Designing a nanobody against an HK97 gp10 family phage protein

The target, an HK97 gp10 family phage protein from Hyphomicrobiales: MSHLKALKLTSAVPFRASVDPVQRSREKMIAALSEQKQMAEAKIAGQAFTPTHIVRKKNAEGVRVEVEAPKRVRQGWFIDGNGKVFFAIRYAGKAIEFAKDKNAIEAGELSALPKIIDTLIEAVRAGELDAQLTAAAVERGKMLRRAG

The starting nanobody: EVQLVESGGGLVQPGGSLRLSCAASGVSLNSLYNGWFRQAPGKGREFVATHENFYGFERTNYADSVKGRFTISRDNAGNSVYLQMNSLRAEDTAVYYCLFKPGSSYYGYGGRSYWGQGTQVTVSS

A model of the two together, with the target as the first chain:
Amino acid sequence: MSHLKALKLTSAVPFRASVDPVQRSREKMIAALSEQKQMAEAKIAGQAFTPTHIVRKKNAEGVRVEVEAPKRVRQGWFIDGNGKVFFAIRYAGKAIEFAKDKNAIEAGELSALPKIIDTLIEAVRAGELDAQLTAAAVERGKMLRRAG
Amino acid sequence: EVQLVESGGGLVQPGGSLRLSCAASGVSLNSLYNGWFRQAPGKGREFVATHENFYGFERTNYADSVKGRFTISRDNAGNSVYLQMNSLRAEDTAVYYCLFKPGSSYYGYGGRSYWGQGTQVTVSS
Repeated sequence: MSHLKALKLTSAVPFRASVDPVQRSREKMIAALSEQKQMAEAKIAGQAFTPTHIVRKKNAEGVRVEVEAPKRVRQGWFIDGNGKVFFAIRYAGKAIEFAKDKNAIEAGELSALPKIIDTLIEAVRAGELDAQLTAAAVERGKMLRRAG
Repeated sequence: EVQLVESGGGLVQPGGSLRLSCAASGVSLNSLYNGWFRQAPGKGREFVATHENFYGFERTNYADSVKGRFTISRDNAGNSVYLQMNSLRAEDTAVYYCLFKPGSSYYGYGGRSYWGQGTQVTVSS
């Protein structure tokens, strides 16, 4: 096919800044779970946990900058009256139900949390929580429109 | 144990070029946010250039003062991040630090940050 020689052949990819809403929700949840894992690891090791995030803003001179700033990370695990550890996670202001009427994962002990959280991250990547994430994101969007 | 080692700093004349390297161990270049910050004497640490990799989506950002002159890049095989600095000016004199965060700042990741020890860049005639 000699006709291809008349064309400007190249390697190109689609616009990369666009992420579909489902993938966006998954990555936000994975980030939150990663924070929980680091907090649990620090607690297990008896170490301080000092999380930060990158904030993009304009400084006093109107110049766009990226700044590392402290972030508050809400602890997801809790301990019941018998001393048993449970893990829960929130998304878009709502507690995630892992299955119908199941808001928590029984960990037993604090030392079990990192592996449980790794399993949850893989479940999110596999799409197993897409419905819950989508529902929470839609509800958050309604609340923000009413507030503002 | 996470270690970040910067290199490539030095003394250079205005208009010259330097290439900074940051070699990482104990953390993967699959880290979703990495880049370069700098600190001039008596000033706070300021953003220079950052790169985010989010499962097939990439974003780079540059401080306005370095845009068009500096280029961030990385080498997955060598687990390293680079900053190519061209057309250097006296105002670029600073200690340059590399930063790795294992999550994407695009989605507000609030975990640990890993910083290198710094490498001095001095632009003087």

The site has a helical face, carrying target E27, I30, A31, E35 and Q38, and a strand region, carrying target T52, I54, R56, E66 and E68. CDR2 and CDR3 reach both, while CDR1 and the framework meet the strands. Numbering is sequential along each chain rather than by an antibody scheme, and residues belong to the nanobody unless labelled as the target's. All structures and binding outcomes here are computer predictions, not measurements. Each variant is built on and compared with the reference, the best design so far.

1. Y55->H + R59->D is predicted to diminish binding sharply. In the reference, CDR2's Y55 rests against target E27, and R59 sits near the like charge of target R56. An aspartate might be expected to relieve that repulsion, but the variant has no reliable pose to show what happens. The starting design remains the reference.

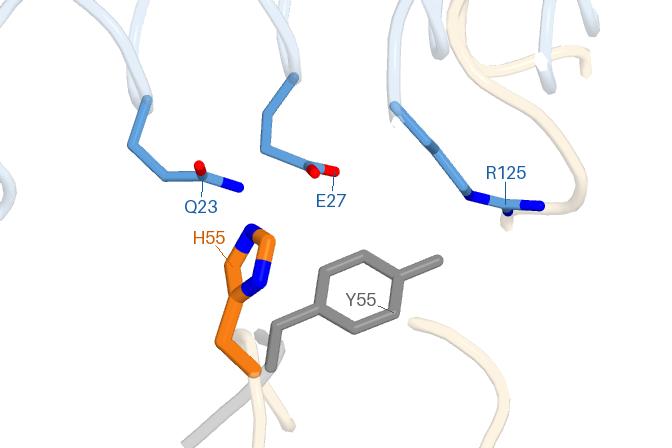
Y55->H is overlaid on the reference pose near target Q23, E27 and R125, with the old side chain gray, the new one orange and target residues blue. Each close-up shows one of several predicted models, with close polar atoms joined by dashes; only those that persist from model to model count as bonds in the text.

2. With Y33->F + F57->L + P102->L + S113->K, predicted affinity falls steeply. No trustworthy complex emerges. The replacements remove the hydroxyls of Y33, which hydrogen-bonds to target E66, and S113, which bonds to target T52 and E68, though any of the four could be responsible.

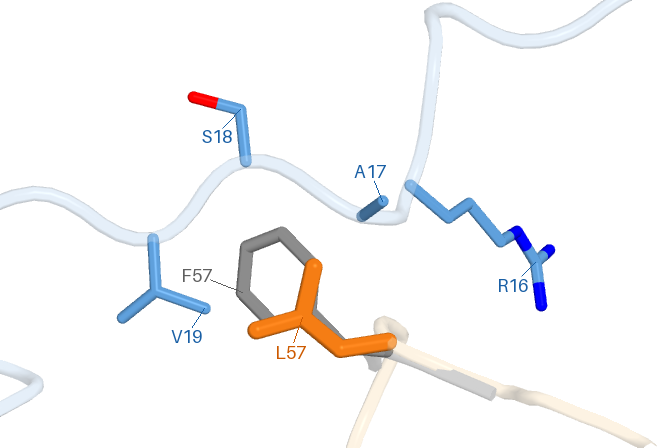
F57->L is overlaid on the reference pose beside target S18 and V19.

3. F57->R + S105->G is predicted to boost binding and becomes the reference. F57 lies against target S18 and V19. The arginine keeps the target V19 contact, reaches target F15 and forms a salt bridge with target E27. That charge pairing plausibly outweighs losing S105's contacts with target I54 and R56, although the glycine may contribute too.

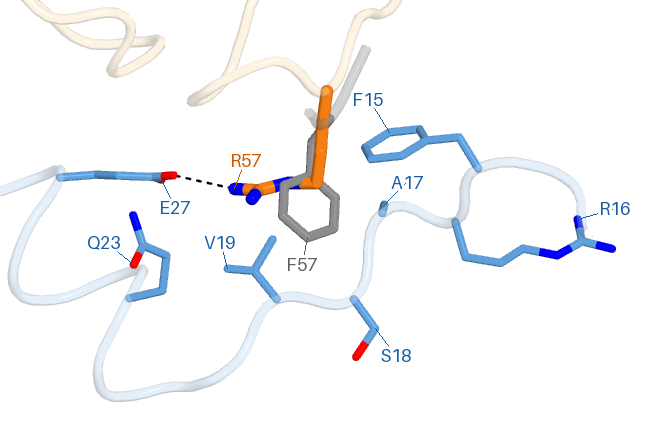
F57->R is shown with target F15, V19 and E27.

4. F54->A + S113->Y is predicted to be very harmful. Alanine removes a ring that leans on target E27, while tyrosine may crowd the spot where the small S113 bonds to target T52 and E68. Without a dependable pose, both explanations are conjecture.

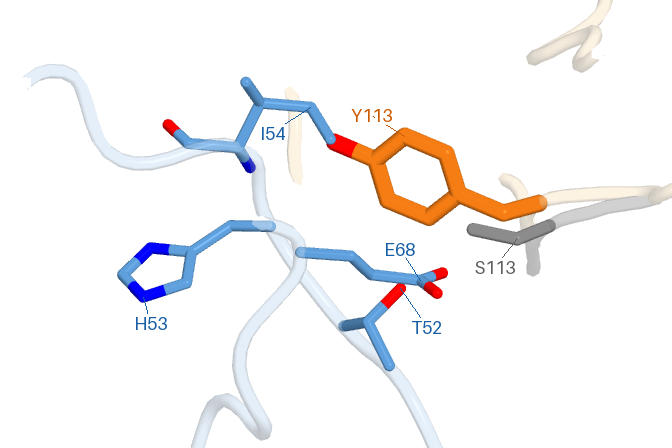
S113->Y is overlaid on the reference pose near target T52 and E68.

5. Predicted affinity falls a long way with Y33->G + R59->K + S104->N + G108->Y. The nanobody cannot be placed with confidence. Position 33 loses the ring that covers target I54, and tyrosine may distort CDR3 where the G108 backbone bonds to target K71.

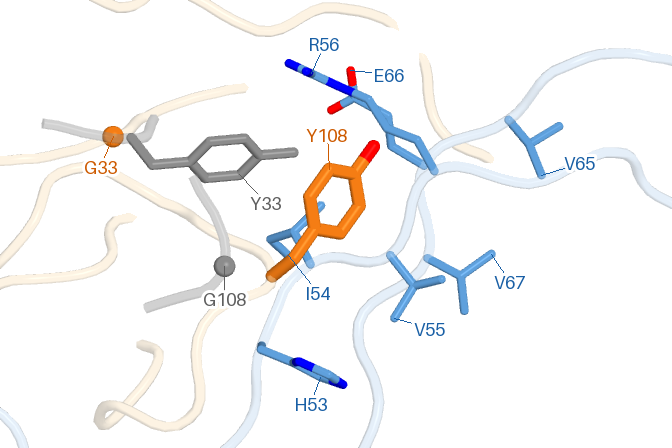
G108->Y + Y33->G is overlaid on the reference pose near target I54, R56 and E66.

6. E52->A + S104->G + Y109->F + G110->S is predicted to diminish binding. Gone are E52's salt bridge to target R56, S104's contact with target A31 and Y109's hydrogen bond to target Q38. S110 adds a hydrogen bond to target E35 and touches target P51 and K71, apparently too little to compensate.

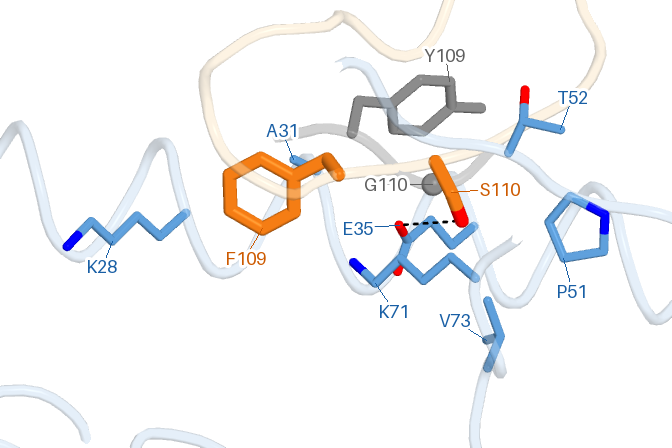
Y109->F + G110->S is shown with target A31, E35, P51 and K71.

7. With L29->F + S104->G + Y109->F + R112->M, predicted affinity rises, and all four replacements enter the reference. F109 lies along target A31, S34, E35 and Q38. M112 keeps the backbone bond to target Q38 and settles against target F49 and T50, a plausible home for a flexible hydrophobic chain. F29 and G104 make no lasting contact. Since the replacements at 104 and 109 also occur in variant 6, suspicion there shifts to E52->A or G110->S.

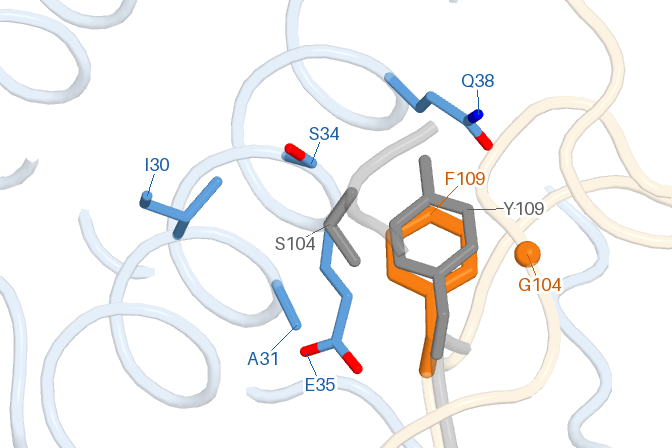
Y109->F + S104->G is shown with target A31, S34, E35 and Q38.

8. Y106->F + G110->S is predicted to be harmless but no improvement, so the reference stands. S110 hydrogen-bonds to target E35 and K71, and the F106 backbone to target E27. However, G105, Y107 and G108 lose hydrogen bonds, so the changes in CDR3 seem to cancel.

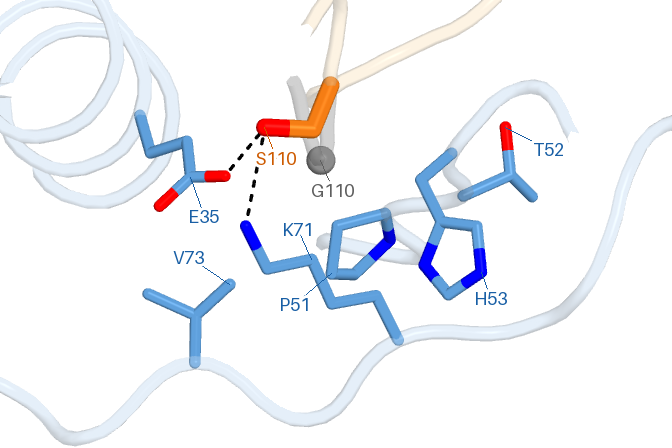
G110->S is shown with target E35, H53 and K71.

9. F54->D + L99->K is predicted to diminish binding greatly. No convincing pose results. Aspartate would put a negative charge beside target E27, making repulsion a reasonable guess. L99 only grazes target E68, but a lysine there could disturb the base of CDR3.

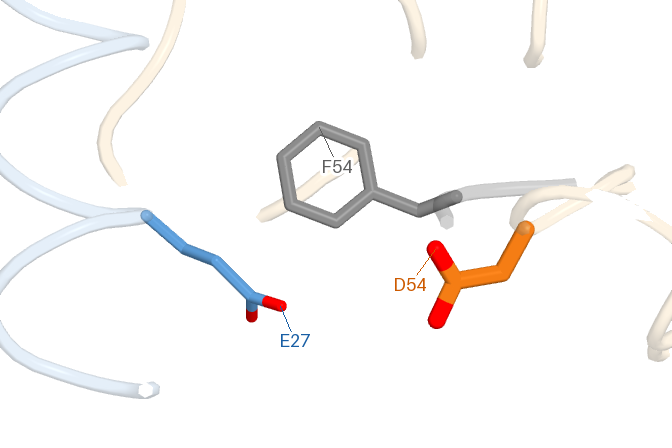
F54->D is overlaid on the reference pose beside target E27.

10. Y107->W + M112->V is predicted to be severely harmful. Y107 fits against target R24, E27 and K28 and hydrogen-bonds to that glutamate, whereas tryptophan finds no stable contact, perhaps because it is too bulky. The shorter V112 retains target F49 but loses target T50. R57's salt bridge also disappears.

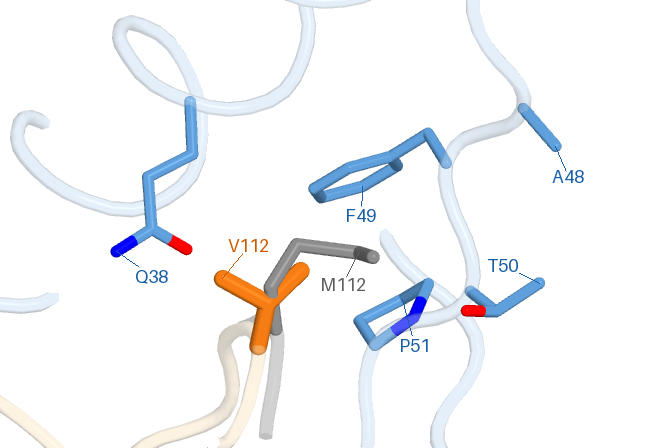
M112->V is shown with target Q38, F49 and T50.

11. With Y33->H + E52->I + G108->L + G111->R, predicted affinity falls drastically. The binding mode is left unresolved. In the reference, G111 pairs backbone to backbone with target T52, and the G108 backbone bonds to target K71. Large side chains may prevent such close approach, though the changes at 33 and 52 could also matter.

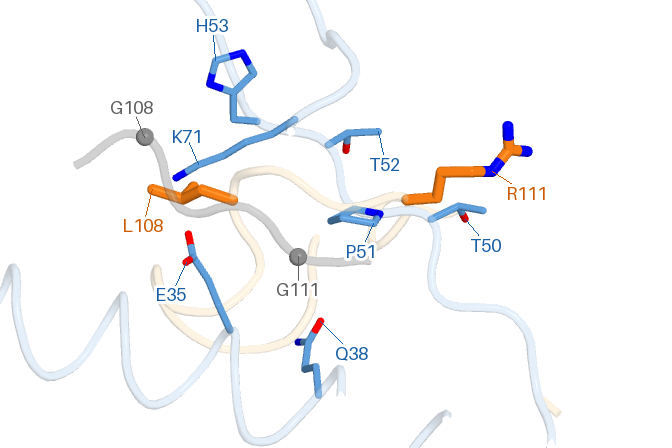
G108->L + G111->R is overlaid on the reference pose near target E35, T52 and K71.

12. T50->R + Y55->W + G105->M + Y107->K is predicted to be harmful. R50 gains a salt bridge to target E66, but E52 loses its own to target R56. W55 touches target R125 without Y55's hydrogen bond to it or contact with target I30. M105 makes no persistent contact, and K107 leaves the target helix. Together, the losses appear to outweigh the new charge pair.

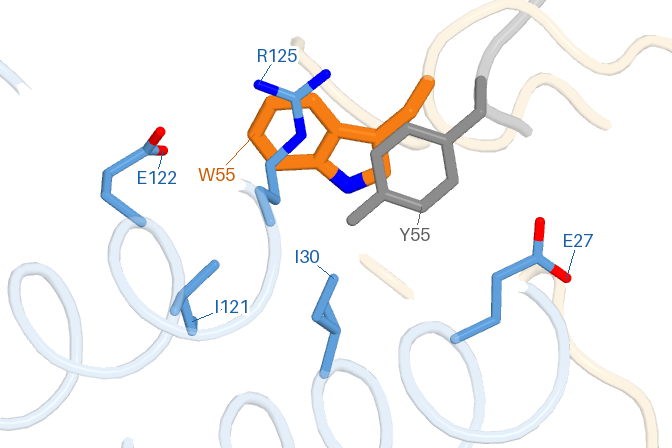
Y55->W is shown with target I30 and R125.

13. Predicted affinity falls sharply with F54->I + G110->F. The isoleucine loses touch with target E27, and F110 leans on target E35 and K71 without the glycine's backbone bond. F109 now reaches target I54, suggesting a displaced CDR3, while R57 and Y107 lose their polar links to target E27.

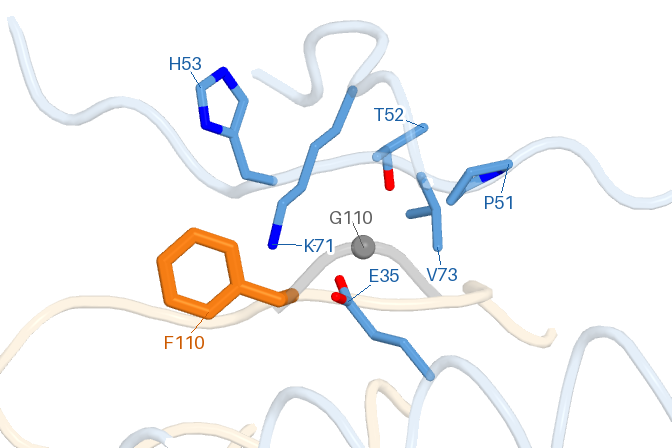
G110->F is shown with target E35, P51 and K71.

14. G108->A + G110->R is predicted to diminish binding severely. No credible pose is found. These glycines bond through their backbones to target K71 and E35, respectively. With only glycines replaced, the result suggests this stretch has little room or needs their conformational freedom.

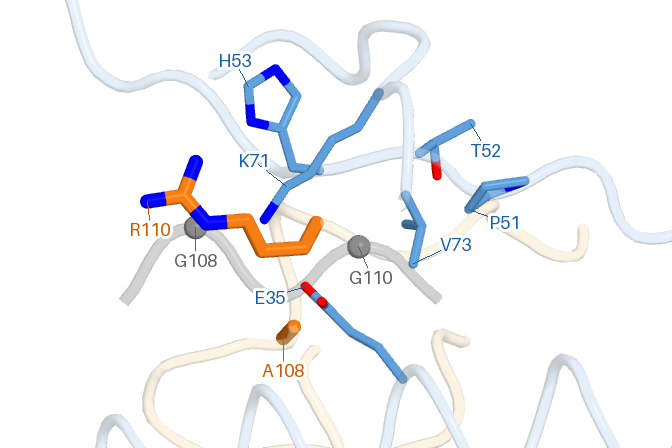
G108->A + G110->R is overlaid on the reference pose near target E35 and K71.

15. Y33->S + G105->P leaves predicted affinity about level and is not kept. S33 gives up target I54 and E66, and E52's salt bridge goes. P105 trades a backbone bond to target R56 for contact with target A31, and the G103 backbone bonds to target S34. Gains on the helix may offset losses on the strands, so Y33 is not indispensable.

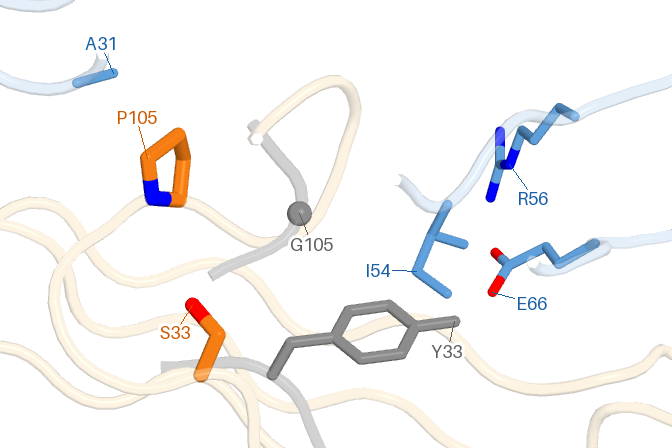
Y33->S + G105->P is shown with target A31, I54, R56 and E66.

16. N34->T + Y106->F is predicted to be helpful and becomes the reference. Neither position, in CDR1 and CDR3 respectively, steadily touches the target before or after, and G105 loses its bond to target R56. The contacts do not explain the gain.

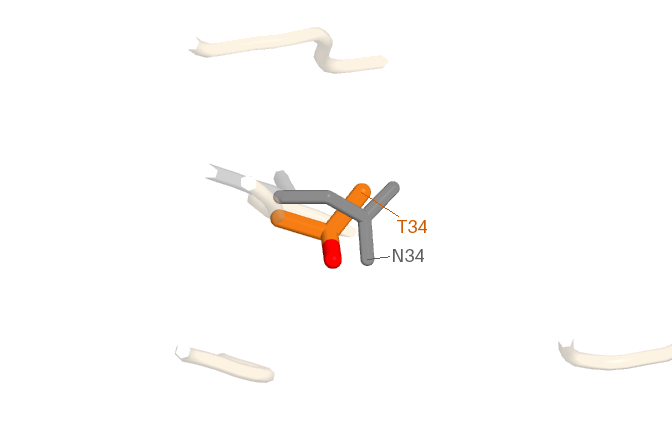
N34->T is shown, with no target residue close enough to draw.

Variant 16 is the best overall and is predicted to bind far better than the start. It carries L29->F + N34->T + F57->R + S104->G + S105->G + Y106->F + Y109->F + R112->M.

Its sequence: EVQLVESGGGLVQPGGSLRLSCAASGVSFNSLYTGWFRQAPGKGREFVATHENFYGRERTNYADSVKGRFTISRDNAGNSVYLQMNSLRAEDTAVYYCLFKPGGGFYGFGGMSYWGQGTQVTVSS

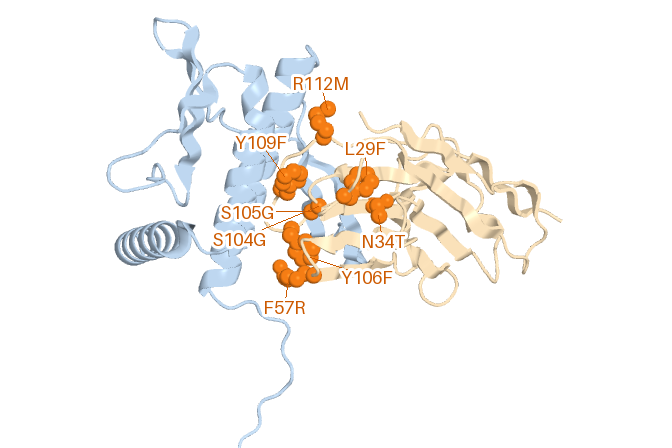
The final complex shows the target in pale blue and the nanobody in pale orange, with side chains that differ from the start as orange spheres.

On the target's helical face, the predictions favor aromatic side chains at nanobody positions 54, 55, 107 and 109, with an arginine at 57 to pair with target E27. A flexible hydrophobic residue at 112 suits target F49 and T50. The strands take mostly polar partners: Y33, T50 and N61 for target E66, E52 for target R56, K101 for target T52, and a small hydroxyl side chain at 113 for target T52 and E68.

The predictions also favor glycines at 108, 110 and 111, where the backbone does the bonding, though serine at 110 can be tolerated. They argue against bulk at those positions or at 113, removing the ring at 54, and exchanging Y107 for tryptophan or lysine. Because every variant combines replacements, these preferences for single positions remain inferences.